The binder covers a surface of the target, a DUF2141 domain-containing protein from Ferrimonas, formed by two strands and their adjoining loops. It is a 68-residue minibinder whose first strand pairs with a target strand while its second helix lies alongside. All structures and outcomes here are computed predictions, not laboratory measurements.

Target: MTKQTLGLTLSALLLSLPAKSADLTISVNELRNQQGSLLLALFDNPKAYDNLDEKGAVASLALRPMIGGNTVTLRDLPPGQYVITALHDENRNEQLDTNKRGFPIEGYGYSRNAGALETPKFSEAAFSLTPGNATESIKLIYIK

Starting binder: RLRVEFEFVVEGETFYFPADLDADDDGNPVFDEASVEALISEFRERFPDSEEAEQAIDQLEFFLRRRR

In silico complex, binder last:
């Protein structure tokens, strides 16, 4: 009676292949103060981004805002096209701080530092994430 | 579920804090609370007068407060 050679060799071969994933380091800077929360979101879907659909985001994260720098690494992401959004929600108890005329005064930013006065399209803010390590640096903008 | 890692540089030494992100947690990282408290204690013991340590402690305490 002979036992068949089972797929032990196949399992070893699959485990030895290089990983096809990426790590993404996000750095957000140029905050005007450390009040409230820094809200980050990562999108790989243009429609979810266009609708600000947080459930369709790859990730979302709330950080304590730090003027010295805000850095986080997301691990094991599939390579692809992504947009990062950043919002400095200076008053955690309210929706959006506005000046006396009702214009937004909170800080915001997007990957590739896209979109100075308008929300950028996905294609304008998107960057390509390739296997290995990548860094995206975002400078916040505040409208006075 | 996505893995996230926070990096703290304190007095030229780099410290890492791993956590996970879950879509249902409103941007709140999931972590081992005892490990966070141990890291805070290490910063206080080793770097009692460091602004970089105090900023790292403030970030870690922010994560703890959002979970509670």
């Amino acid at each position: 009676m002979t036992k068949q050679t089972l797929g032990l060799t196949l399992s070893a071969l699959l485990l030895s292949l290089p990983a096809k994933s990426a790590d993404l380091t996000i750095s957000v800077n140029e905050l005007r103060n450390q009040q409230g929360s820094l809200l980050l979101a990562l999108f790989d879907n243009p429609k979810a981004y266009d609708n600000l659909d947080e459930k369709g985001a790859v990730a979302s994260l709330a950080l304590r805002p730090m003027i010295g720098g805000n850095t986080v690494t997301l691990r094991d992401l599939p390579p692809g096209q992504y947009v990062i959004t950043a919002l400095h929600d200076e008053n955690r108890n309210e929706q959006l701080d506005t000046n006396k005329r009702g214009f937004p005064i909170e800080g915001y930013g997007y990957s590739r530092n896209a979109g100075a006065l308008e929300t950028p399209k996905f294609s304008e803010a998107a960057f390509s994430l390739t296997p290995g390590n990548a860094t995206e640096s975002i400078k916040l903008i505040y409208i006075k | 579920r996505l893995r996230v890692e926070f990096e703290f540089v304190v007095e030229g030494e780099t410290f890492y804090f791993p956590a996970d992100l879950d879509a249902d947690d409103d941007g709140n990282p999931v972590f081992d609370e005892a490990s966070v408290e141990a890291l805070i204690s290490e910063f206080r013991e080793r770097f009692p007068d460091s602004e970089e340590a105090e900023q790292a402690i403030d970030q870690l305490e922010f994560f703890l407060r959002r979970r509670r």

The first mutant combines L2R, R3L and R66M. In the binder's first strand, L2 rests against target L74 and L77, and R3 makes a backbone hydrogen bond with target R75; R66, in the second helix, touches target A62. Together the edits greatly weaken predicted affinity, and no reliable pose emerges. A charge facing two leucines is a plausible cause, though it is not tested alone.

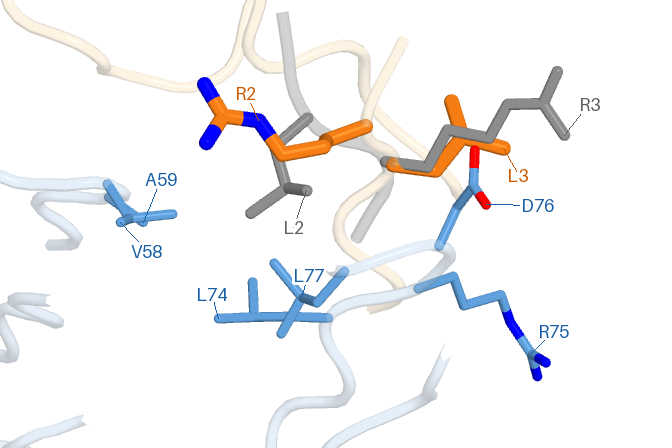
L2R and R3L near target L74, R75 and L77, with old side chains gray, new ones orange and target residues blue. Only one of the repeated predictions is pictured each time, with dashes for its possible hydrogen bonds; the text follows the consensus of the predictions, so the two can differ.

L21I alters a second-strand contact with target L61, and Q59N shortens a helix residue that hydrogen-bonds to the backbone of target R64. With both in place, the target is predicted to be engaged better than before, and this becomes the best design so far. I21 reaches target A59 as well as L61, and N59 keeps the hydrogen bond. Binder E7 gains a backbone bond with target T71, while G27 loses one with target A62. Longer strand pairing may explain the gain.

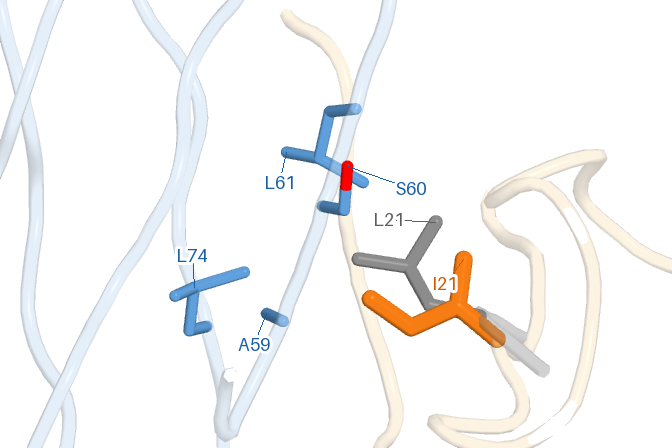
L21I beside target A59, S60 and L61.

E5L, Q55W and D58W replace polar residues. E5 pairs with the backbone of target T73 and forms a salt bridge with R75; Q55 touches target M66 and I67, bonding to the latter's backbone; D58 forms a salt bridge with target R64. In the model, the edits render the binder far less sticky, with no dependable placement. Removing both salt bridges while adding bulky rings probably contributes.

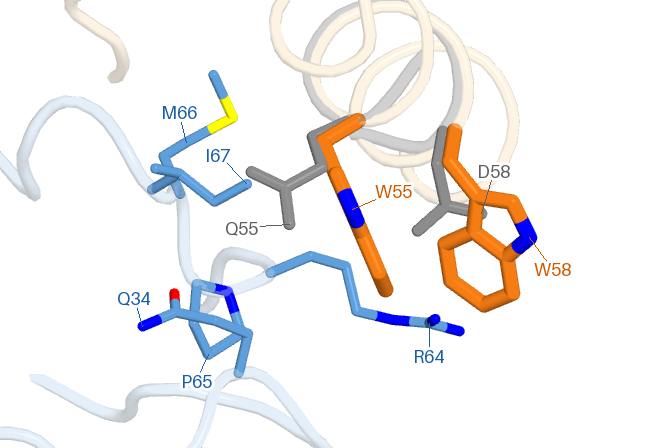
Q55W and D58W laid onto the earlier pose, near target R64, M66 and I67.

The next mutant carries R3D, D58W and F63M, where R3 lies along target R75, D58 pairs with target R64, and helix residue F63 meets target L63. Predicted affinity falls steeply, and the pose is uncertain. Aspartate's poor fit to strands, the missing salt bridge and the lost aromatic ring could each matter.

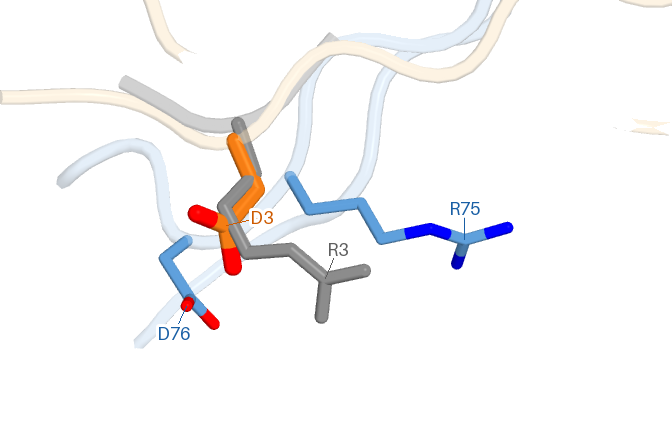
R3D beside target R75 and D76.

V4Q changes a residue nestled against target L61 and L74, and E5D shortens the partner of target R75. With these in place, modelled engagement is far worse than for the best design so far, and no pose is convincing. Glutamine brings a polar group to a hydrophobic patch, and aspartate, although still acidic, may lack the reach of glutamate.

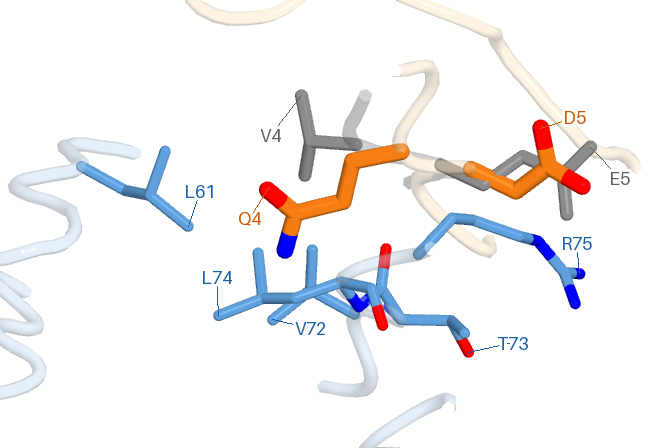
V4Q and E5D laid onto the earlier pose, near target L61, L74 and R75.

E7M, G27D and F63V affect the pairing with target T71, a third-strand glycine grazing target S60 and L61, and the contact with target L63, respectively. The edits are predicted to make the binder much less sticky, and the complex is not reliably placed. Valine may be too short to replace the ring at 63, but the causes cannot be separated.

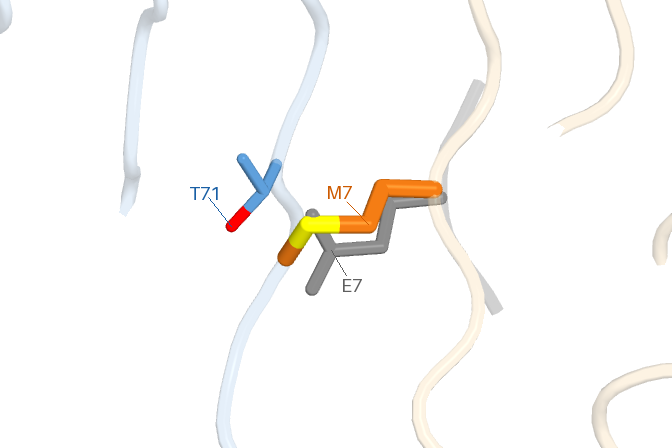
E7M beside target T71.

Another mutant joins F6V, A19F and G27N. F6 lies against target L63 and V72, A19 has no consistent target contact, and G27 skims target S60 and L61. Predicted affinity improves, and all three edits are carried forward. N27 hydrogen-bonds to target S60, whereas V6 makes only light contact and F19 no steady one. The new bond is a likely contributor, though F19 might also fill space vacated within the binder by F6.

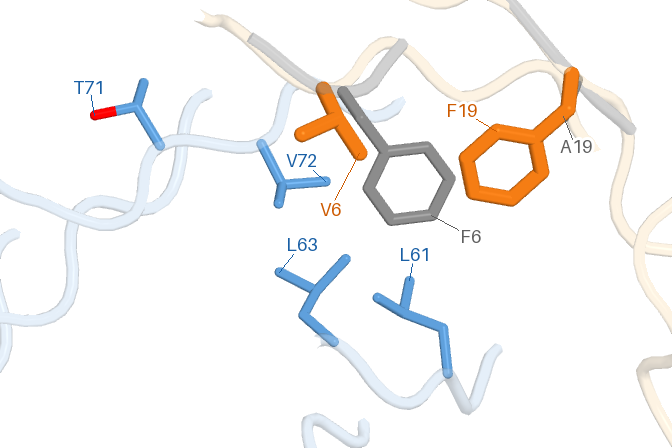
F6V and A19F near target L61, L63, T71 and V72.

L2Q, R3D and V6I all fall in the first strand, where L2 covers target L74 and L77, R3 pairs with target R75, and V6 brushes target L63, T71 and V72. With them in place, the target is predicted to be engaged far worse, without a trustworthy pose. The polar replacements probably loosen the start of the strand; the separate effect of V6I is unknown.

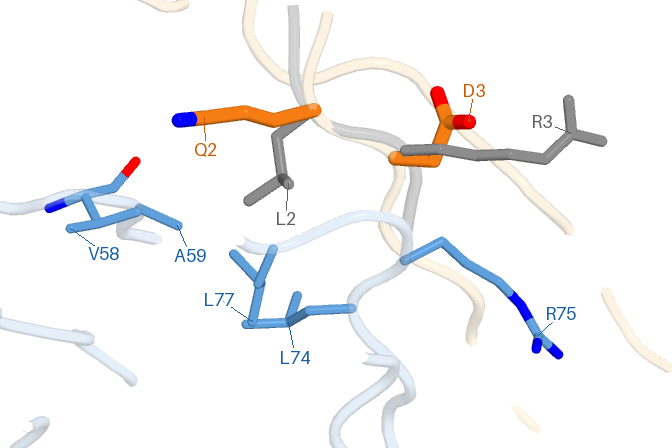
L2Q and R3D laid onto the earlier pose, near target L74, R75 and L77.

L2T, V6S and F63Y each introduce a hydroxyl: at the contact with target L74 and L77, near target V72, and against target L63. The modelled binder becomes far less sticky. T2 retains only L74, S6 and Y63 make glancing contacts, and the hydrogen bonds from binder N27 and N59 disappear. Added polarity seems to suit these hydrophobic sites poorly.

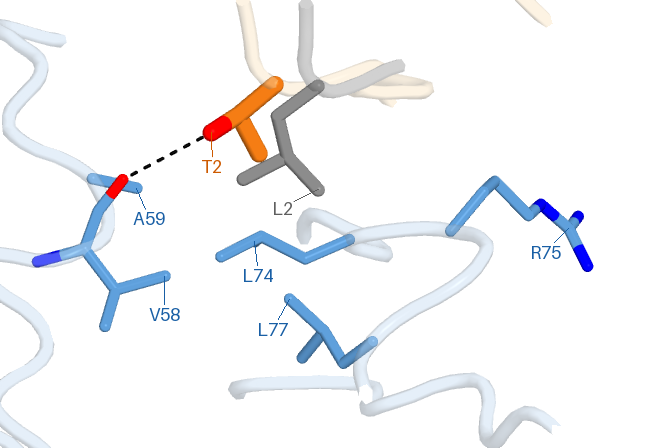
L2T near target L74 and L77.

D26Y replaces a loop residue forming a salt bridge with target K55, and F62Y modifies a helix ring lying across target A62, L63 and R64. Predicted affinity stays about the same, and neither edit is kept. Y26 leans on K55 and Y62 preserves the old contacts, while binder N27 loses some contact with target S60. Packing may offset the lost charge pair.

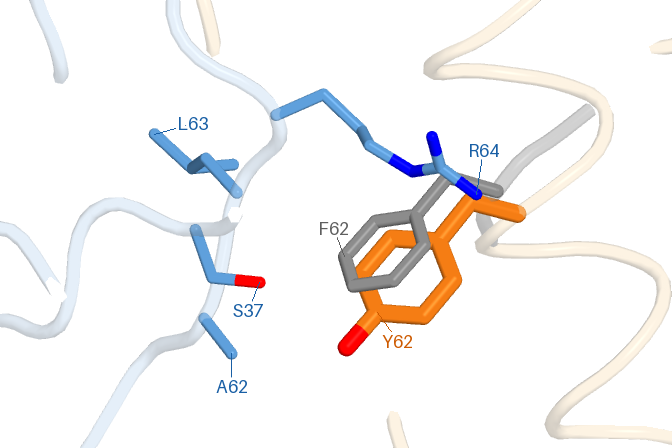
F62Y beside target A62, L63 and R64.

E5K reverses the charge facing target R75, and N27Q lengthens the hydrogen-bond partner of target S60. With both in place, predicted engagement is far worse than for the best design so far. The binder adopts a different pose: K5 bonds to the backbone of R75 instead of T73 and forms a salt bridge with target D76, while Q27 only grazes target K55. Repulsion from R75 may displace the strand.

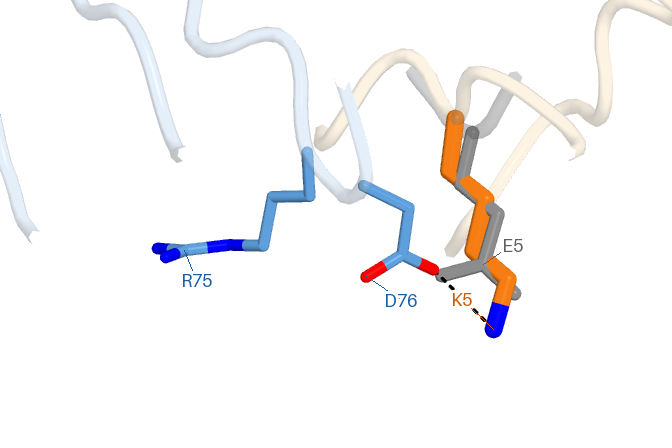
E5K near target R75 and D76, with the old binder laid onto the new pose.

E5K is next combined with E7A and F8Q. The original residues meet target T73 and R75, T71, and M66, respectively. The edits render the binder far less sticky in the prediction, and its position is unresolved. Beyond the charge reversal, smaller or more polar side chains likely give up packing against T71 and M66.

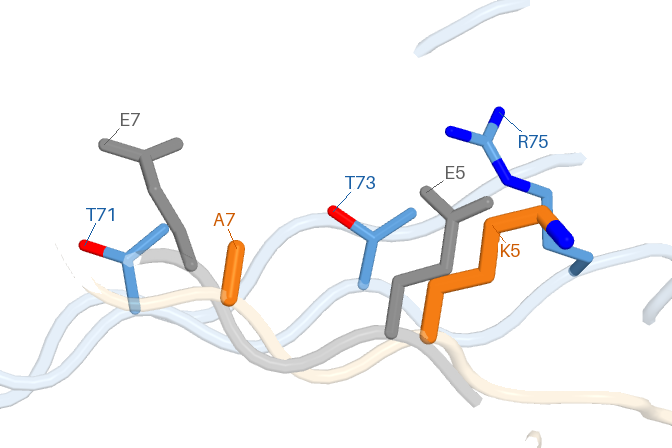
E5K and E7A laid onto the earlier pose, near target T71, T73 and R75.

L2N, E7D and Q55V alter the contact with target L74 and L77, the pairing with target T71, and a light touch on target Q34, M66 and I67. Predicted affinity drops sharply. D7 keeps its contacts and V55 rests on M66, but N2 trades both leucines for a hydrogen bond to the backbone of target V58. That bond seems a poor substitute for hydrophobic packing.

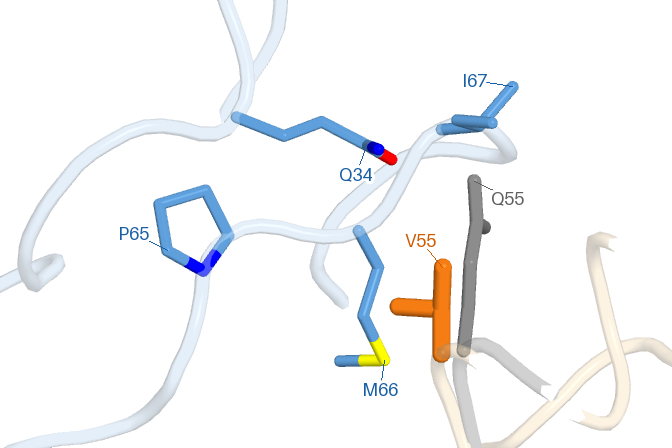
Q55V near target Q34, M66 and I67.

In the mutant with R3P, V4A and F31V, the residues replaced are R3, paired with target R75, V4, against target L74, and F31, in a loop without steady target contact. The target is predicted to be engaged better, making this the best design so far. P3 keeps the backbone bond, presumably through its carbonyl, and also touches target D76; A4 and V31 make little or no contact. Binder V9 and F63 newly reach target G68 and L61, respectively. Proline may stiffen the strand's end, but no edit is isolated.

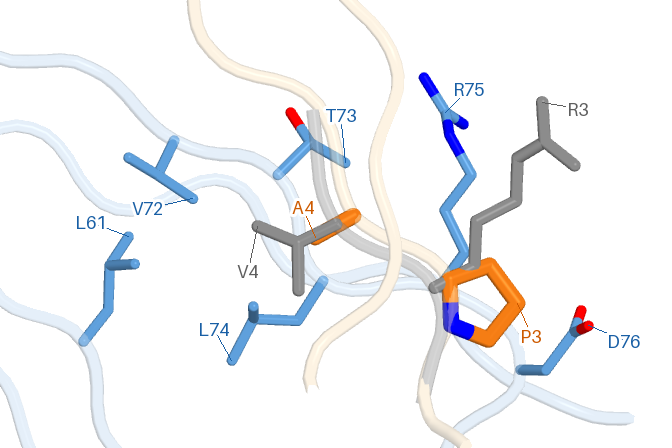
R3P and V4A near target L74, R75 and D76.

E5K is then paired with N27T. E5 holds target T73 and R75, while N27 touches target A59 and hydrogen-bonds to S60. The computed binder is far less sticky and has no credible pose. Lysine again faces a like charge, and threonine may not reach S60.

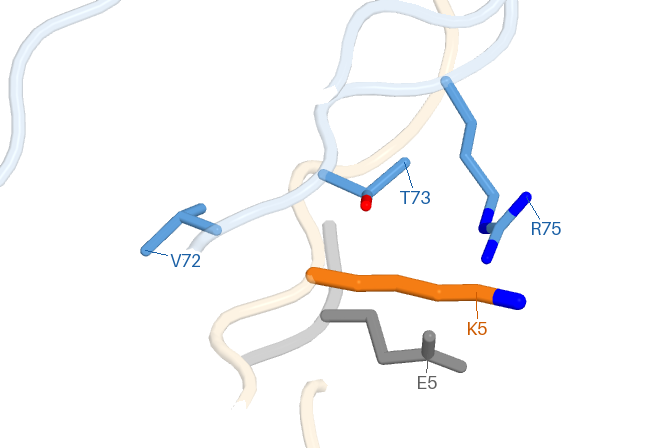
E5K laid onto the earlier pose, near target T73 and R75.

L2F, E7D and N59M change the residues meeting target L74 and L77, T71, and the R64 backbone, respectively. The combination weakens predicted affinity. F2 contacts target A59 and L74 but not L77, and D7 keeps its pairing. M59 spreads over target L63, R64 and M66 without a hydrogen bond, while binder contacts with target V72 rearrange. The added hydrophobic surface apparently does not repay those losses.

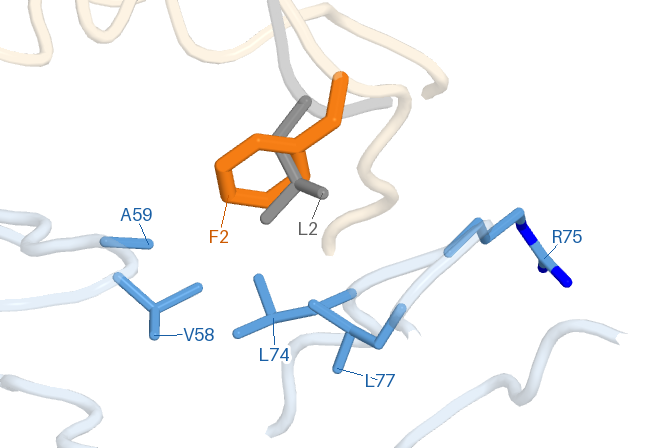
L2F near target A59, L74 and L77.

L2Y, E5V and I21L replace residues touching target L74 and L77, T73 and R75, and A59, respectively. With these in place, modelled engagement is far worse than for the best design so far. Y2 leaves L74 for target V58, D76 and L77, and L21 shifts to target L61. V5 keeps the backbone bond but cannot form the salt bridge, and binder contacts with target I67 and G68 are lost. The ring and the missing charge may together unsettle the strand.

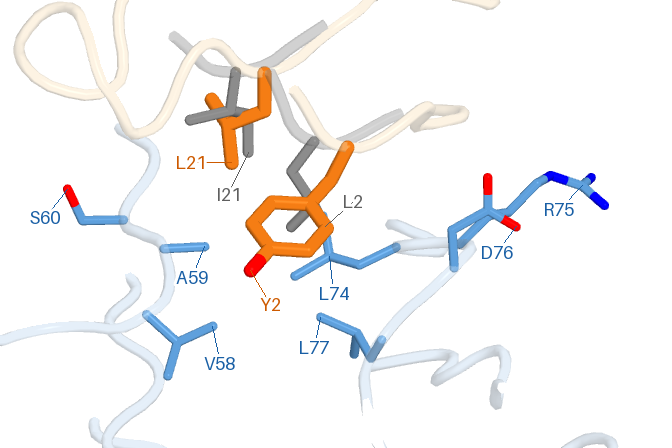
L2Y and I21L near target V58, A59, L74 and L77.

The best design overall carries R3P, V4A, F6V, A19F, L21I, G27N, F31V and Q59N. It is predicted to bind far better than the start, with a confidently modelled interface.

Final binder: RLPAEVEFVVEGETFYFPFDIDADDDNNPVVDEASVEALISEFRERFPDSEEAEQAIDNLEFFLRRRR

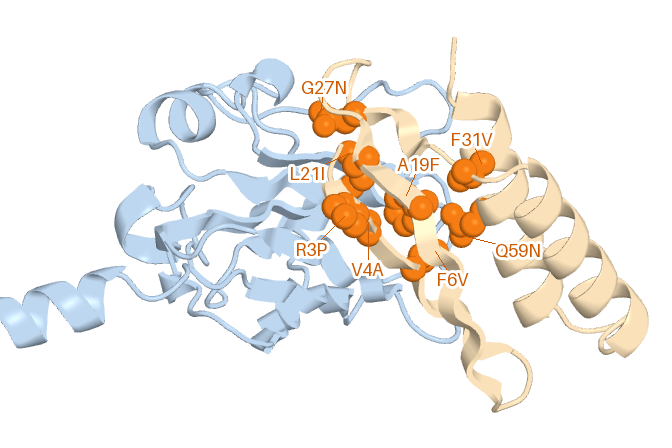
The final complex, with the target pale blue, the binder pale orange and side chains that differ from the start as orange spheres.

The predictions favor a binder strand whose positions 3, 5 and 7 pair with the backbone of target R75, T73 and T71. Along it, they favor leucine at 2 to span target L74 and L77, glutamate at 5 for target R75, and glutamate at 7. Proline at 3 and small nonpolar residues at 4 and 6 are accommodated. Binder F8, F19, I21, F62 and F63 cover the hydrophobic patch of target A59, L61, A62, L63 and M66. Asparagines at 27 and 59 supply hydrogen bonds to target S60 and the R64 backbone, and Q55 bonds to the backbone of target I67.

The predictions disfavor polar or aromatic residues at 2, a reversed, removed or shortened acid at 5, replacement of F63, and tryptophans at 55 and 58. Because every mutant combines edits, these preferences are inferences, best supported at positions 2 and 5, where varied replacements all accompany weaker predicted binding.